How side-chain changes alter the predicted fit of an antibody Fv on an S1 domain from Nannocystis

The target here is an S1 RNA-binding domain-containing protein from Nannocystis, and the binder is an antibody Fv, meaning a heavy-chain and a light-chain variable domain. S1 domains are small beta-barrel folds best known for binding RNA. Residues are numbered straight along each chain, not by an antibody scheme.

Target: MSEDTSLSVARADLIGERVLARVTRVEHYGLYLRHEDIAILVLIPDVSLEPIDLRARYRVGDEVEVRIVRYVAEHGLFKGSLVA

Starting design: VH: EVQLQQSGPELVQPGASVKISCKTSGYTFTRYVMHWVKQSHGKSLEWIGGIIVKNDKTSYKQSFKDKATLTVDKSSSTAYMELNSLTSEDSAVYYCATQHYDYWGQGTLVTVSA VL: DILLTQSPAILSVSPGERVSFSCRASQSVGGSLHWFQQRINGSPRLLIEYSFLHGSGIPSRFSGSGSGTDFTLTINSVESEDIADYYCQQRRYKPLTFGSGTKLEIK

In the starting model, the heavy chain sat over the target's 43-50 stretch. Its K57 formed a salt bridge with the target's E50, I52 lay against L49, Q99 hydrogen-bonded to the backbone of P45, and H100 hydrogen-bonded to D46. Heavy-chain R31 rested on A84 but was also near R67, a like charge. The light chain covered the other side. Its G31, F52 and H54 used their backbones to hydrogen-bond to the target's H28, H75 and R70. Light-chain E49 paired with K79, Y50 lay on Y29 and L43, L53 sat among V72, H75 and K79, S56 touched R70, and R92 touched H28.

Everything below, structures and binding outcomes alike, was estimated by computation from predicted interfaces, and none of it has been measured.

The first mutant carried heavy-chain K to G at position 57, and it was predicted to bind worse than the best design so far, which at this point was the start. The lysine had formed a salt bridge with the target's E50. Glycine has no side chain to offer that acid, which probably explains the loss. The start was kept.

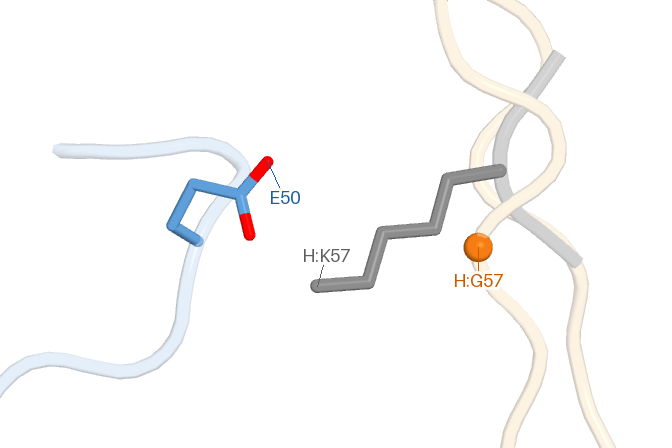
Heavy-chain K to G at position 57, with the old side chain gray, the new one orange and the target's E50 blue. The close-ups each come from a single predicted structure, whose polar contacts are dashed; the text counts only contacts that most of the models share.

Next came light-chain H to P at position 54, a mutation that likely made a tighter binder than the best design so far, by the prediction. The backbone hydrogen bond to the target's R70 survived, and the residue still touched E74 while now also lying against V72. Nonpolar proline plausibly suits that valine better than histidine did. Elsewhere, heavy-chain I52 reached E50, R31 moved out of range of both R67 and A84, and H100 no longer rested on D46. This mutant became the new best.

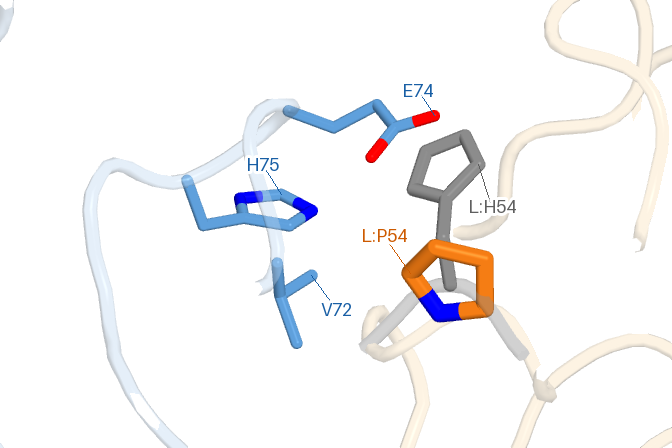
Light-chain H to P at position 54, with the target's V72, E74 and H75.

Then light-chain F to Q at position 52, set against the best design so far: predicted much worse. The phenylalanine had rested on the target's H75 and hydrogen-bonded to it through its backbone. The glutamine could not be placed with any confidence. It swaps an aromatic ring for a polar amide, a likely reason for the drop. It was not carried forward.

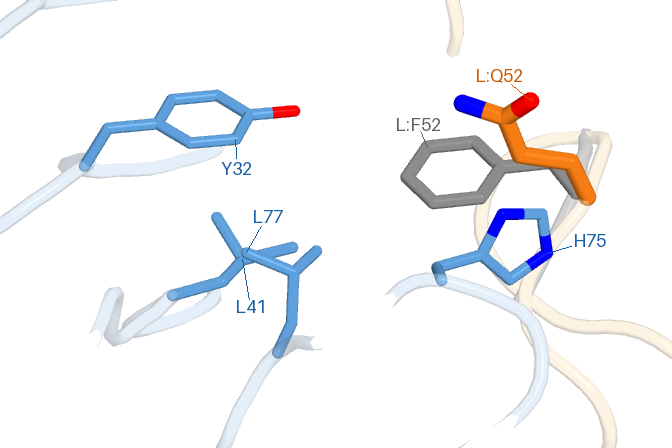
Light-chain F to Q at position 52, laid onto the earlier design's pose, with the target's Y32, L41, H75 and L77.

A double mutant paired light-chain G to N at position 31 with light-chain F to L at position 52, and its predicted binding fell far short of the best design so far. Before, G31 made a backbone hydrogen bond to the target's H28, and F52 held H75. Neither replacement had a trustworthy position in the model. This mutant alone can't say which mutation did the damage. The best design stayed put.

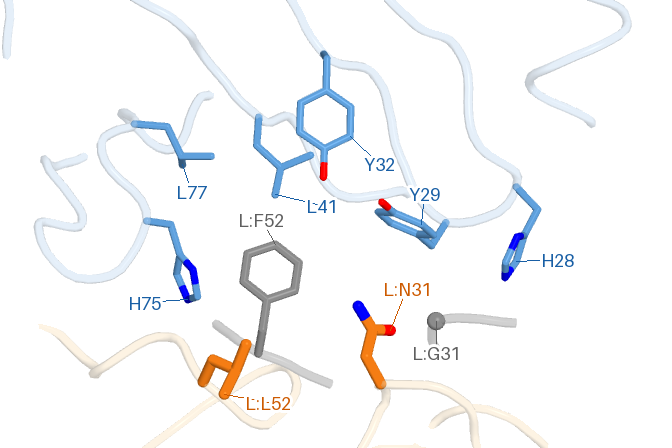
Light-chain G to N at position 31 and F to L at position 52, with the target's H28, Y29, Y32, L41, H75 and L77.

For the binder in complex with the target, light-chain S to G at position 56 was predicted to be an affinity-reducing change. The serine had lain against the target's R70. Glycine lacks even that small polar side chain, and its position was uncertain, so the lost contact may be the cause. The serine stayed.

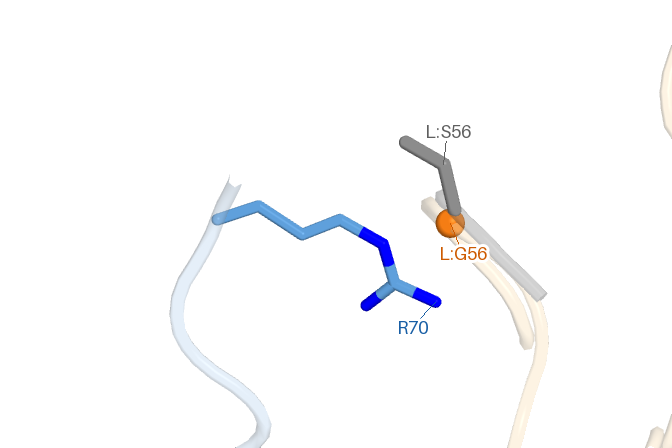
Light-chain S to G at position 56, with the target's R70.

With light-chain F to L at position 52 on its own, the interface was predicted to become much weaker than in the best design so far. So this mutation is enough by itself to account for a large drop like the double mutant's, while G to N at position 31 remains unjudged. Leucine is greasy but not aromatic, and it could not be placed reliably against H75, which hints that the ring matters as well as the hydrophobicity. Phenylalanine was retained.

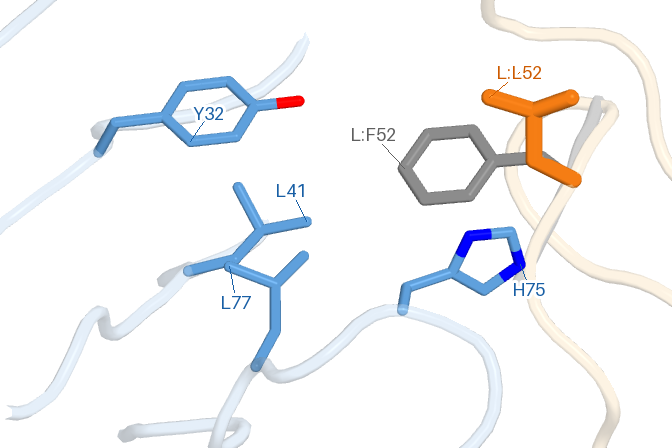
Light-chain F to L at position 52, laid onto the earlier design's pose, with the target's Y32, L41, H75 and L77.

Carrying light-chain F to Y at position 52, the binder was predicted to bind far worse than the best design so far. Tyrosine keeps the ring and adds a hydroxyl, yet the model again gave no dependable placement beside H75. The added polar group is the obvious suspect. The best design was unchanged.

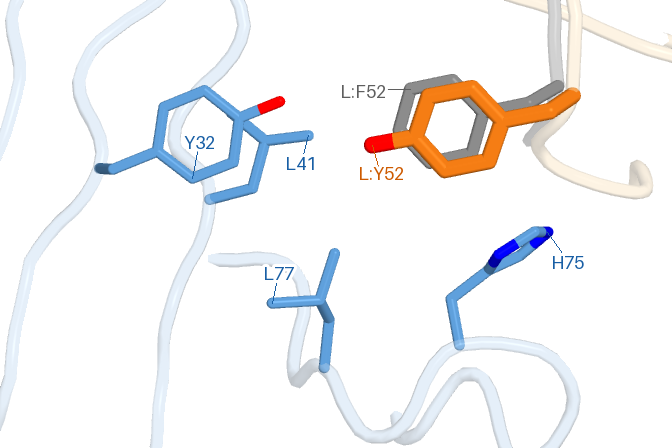
Light-chain F to Y at position 52, laid onto the earlier design's pose, with the target's Y32, L41, H75 and L77.

Heavy-chain H to K at position 100 likely made a much looser binder than the best design so far, according to the prediction. The histidine had rested on the target's L43 and P45 while hydrogen-bonding to D46. A positive lysine near an acid sounds reasonable on paper, but its position came out uncertain, and the contacts don't show why it fared so badly. Histidine was kept.

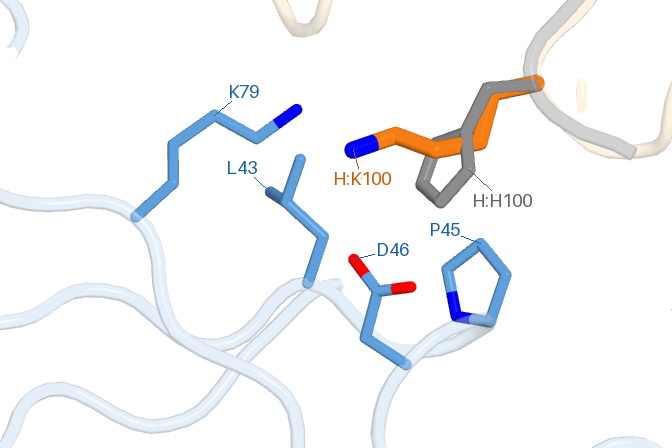
Heavy-chain H to K at position 100, laid onto the earlier design's pose, with the target's L43, P45, D46 and K79.

Another double: light-chain F to Q at position 52 plus light-chain L to V at position 53, against the best design so far, predicted much worse. F52 had its usual hold on H75, and L53 lay against the target's V72 and K79. Both new residues lacked a reliable pose. Since F to Q alone had already done about as badly, the valine can't be judged from this. Neither was carried forward.

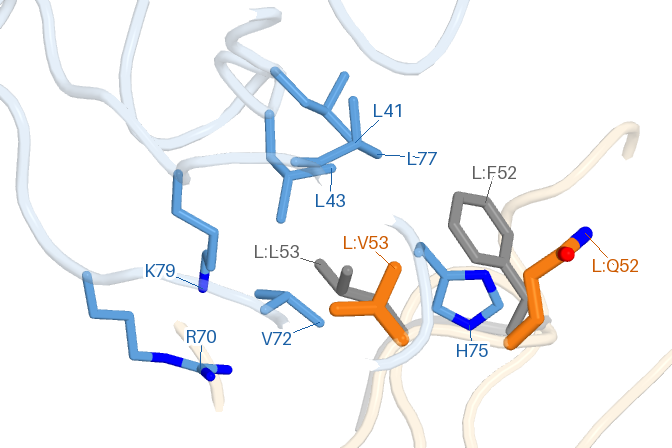
Light-chain F to Q at position 52 and L to V at position 53, laid onto the earlier design's pose, with the target's L41, L43, R70, V72, H75, L77 and K79.

The mutant with light-chain G to K at position 31 was predicted to outperform the best design so far by a wide margin. The backbone hydrogen bond to the target's H28 remained, and the new side chain lay on Y29. A long lysine chain against an aromatic ring is a plausible source of the gain. Heavy-chain H100 also settled back onto D46. This became the new best.

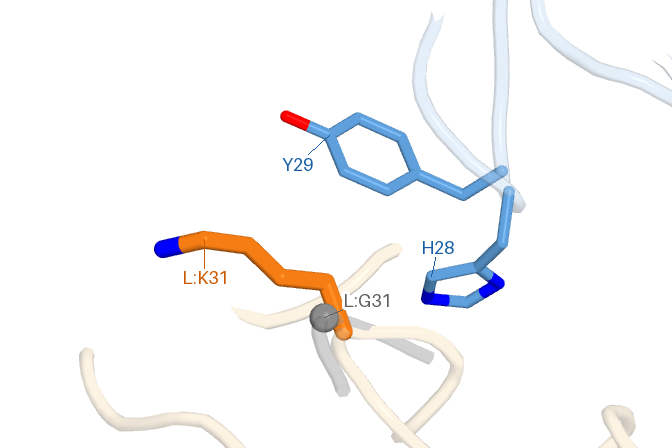
Light-chain G to K at position 31, with the target's H28 and Y29.

Heavy-chain N to I at position 55, together with light-chain G to F at position 55, was predicted to be a strongly affinity-reducing pair. The asparagine had hydrogen-bonded to the target's E50, whereas isoleucine only grazed it and cannot make that bond through its side chain. The light-chain residue had slight contact with R70 before and after. Heavy-chain H100 also came off D46. The two mutations weren't separated, so the blame stays open. Both were dropped.

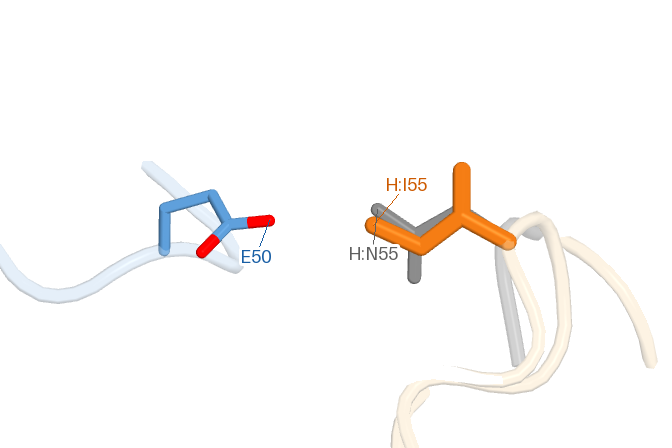
Heavy-chain N to I at position 55, with the target's E50.

Under light-chain G to Y at position 30, the interface was predicted to become weaker than in the best design so far. Tyrosine gained contact with the target's H28, which the glycine had only brushed. But neighboring K31 lost its backbone hydrogen bond to that same histidine, and heavy-chain R31 ended up near R18, another positive charge. Those costs may outweigh the new aromatic contact. Glycine stayed.

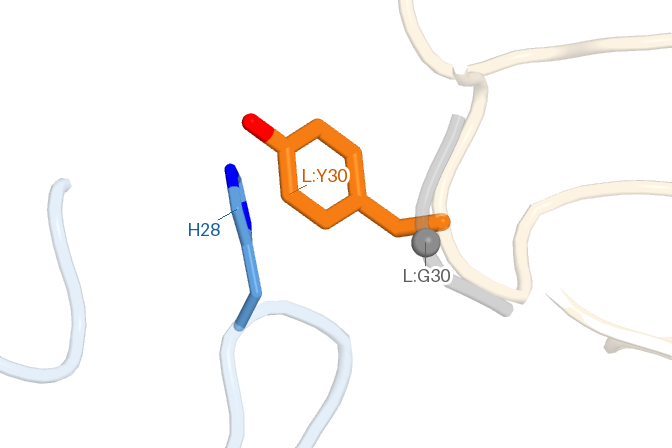
Light-chain G to Y at position 30, with the target's H28.

Carrying heavy-chain Q to H at position 99 and light-chain V to I at position 29, the binder was predicted to bind better than the best design so far. H99 kept the side-chain hydrogen bond to the backbone of the target's P45 and its contact with that proline, and added L49. Light-chain position 29 had only marginal contact with H28 either way. Light-chain Y50 gained P45, while heavy-chain N55 lost its bond to E50. Histidine's ring may suit this nonpolar patch, but the pair was never split. Both mutations were carried forward.

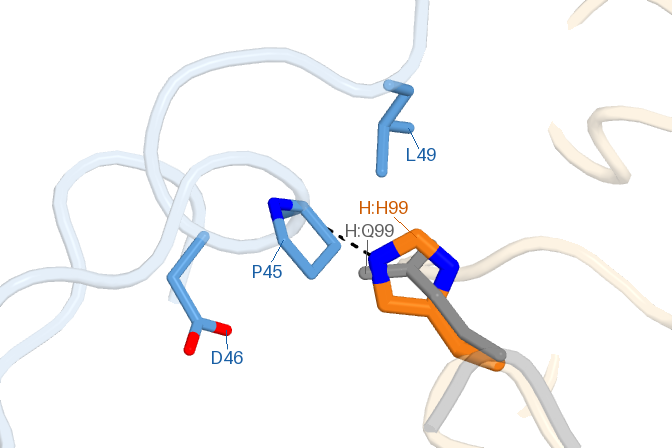
Heavy-chain Q to H at position 99, with the target's P45, D46 and L49.

Heavy-chain V to A at position 33 likely made the binder neither tighter nor looser than the best design so far, again as a prediction. Valine had lain against the target's L49, and the smaller alanine hardly reached it. That contact apparently contributes little. The valine version remained the best.

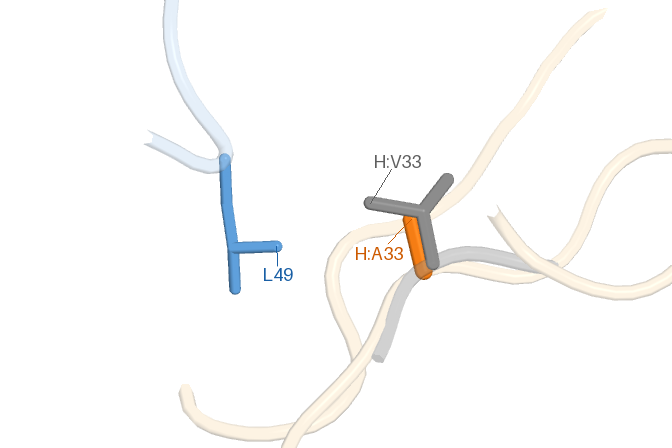
Heavy-chain V to A at position 33, with the target's L49.

Heavy-chain V to A at position 33 combined with light-chain G to Y at position 30, against the best design so far: predicted worse. Alanine again left L49 nearly untouched, and Y30 again met H28 while K31 lost its backbone bond there. Light-chain R92 came away from H28 too. With the alanine neutral alone and the tyrosine worse alone, the tyrosine is the likelier culprit. Neither was kept.

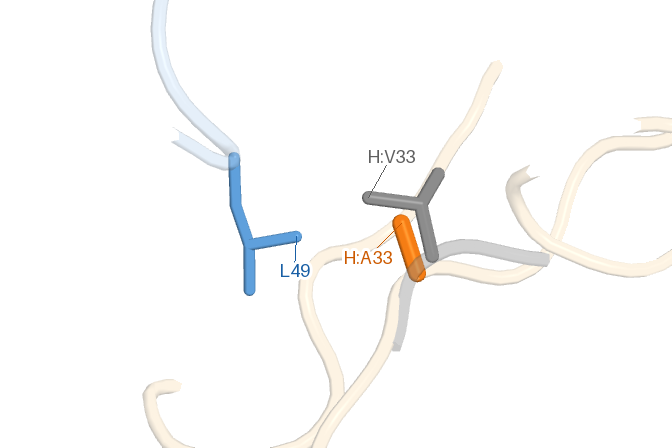
Heavy-chain V to A at position 33, with the target's L49.

The overall best is therefore the mutant that added heavy-chain H99 and light-chain I29 to light-chain P54 and K31. It is predicted to bind far better than the start.

Final design: VH: EVQLQQSGPELVQPGASVKISCKTSGYTFTRYVMHWVKQSHGKSLEWIGGIIVKNDKTSYKQSFKDKATLTVDKSSSTAYMELNSLTSEDSAVYYCATHHYDYWGQGTLVTVSA VL: DILLTQSPAILSVSPGERVSFSCRASQSIGKSLHWFQQRINGSPRLLIEYSFLPGSGIPSRFSGSGSGTDFTLTINSVESEDIADYYCQQRRYKPLTFGSGTKLEIK

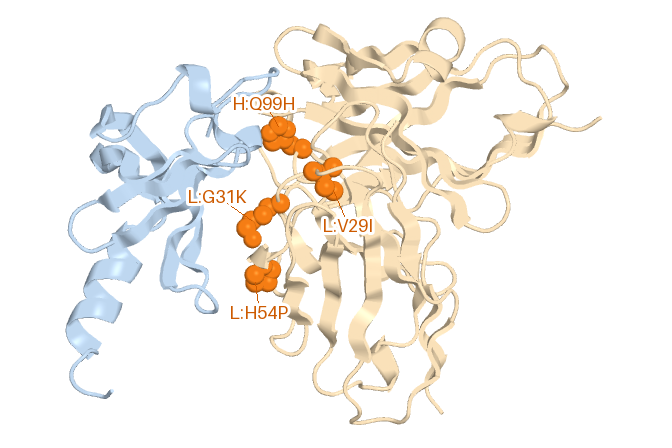
The whole final complex, target pale blue and binder pale orange, with the side chains that differ from the start as orange spheres.

So what does this target want, as far as the predictions go? They favor phenylalanine at light-chain 52, beside the target's H75: glutamine, leucine and tyrosine all did much worse, so avoid losing the ring or adding a hydroxyl. At light-chain 31 they favor a long, positive side chain over Y29, with the backbone bond to H28 intact, and a bulky tyrosine next door at 30 is best avoided. Light-chain 54 favors proline near V72, and light-chain 56 favors serine over glycine by R70. On the heavy chain, they favor a positive charge at 57 to pair with E50 and histidine rather than lysine at 100, near P45 and D46. Histidine at 99 looks promising against P45 and L49, though it was only tried alongside a light-chain change. Heavy-chain 33 tolerates a smaller nonpolar residue. Heavy-chain 55 is less clear: isoleucine appeared only in a poor pair, and the best design does without the asparagine's bond to E50.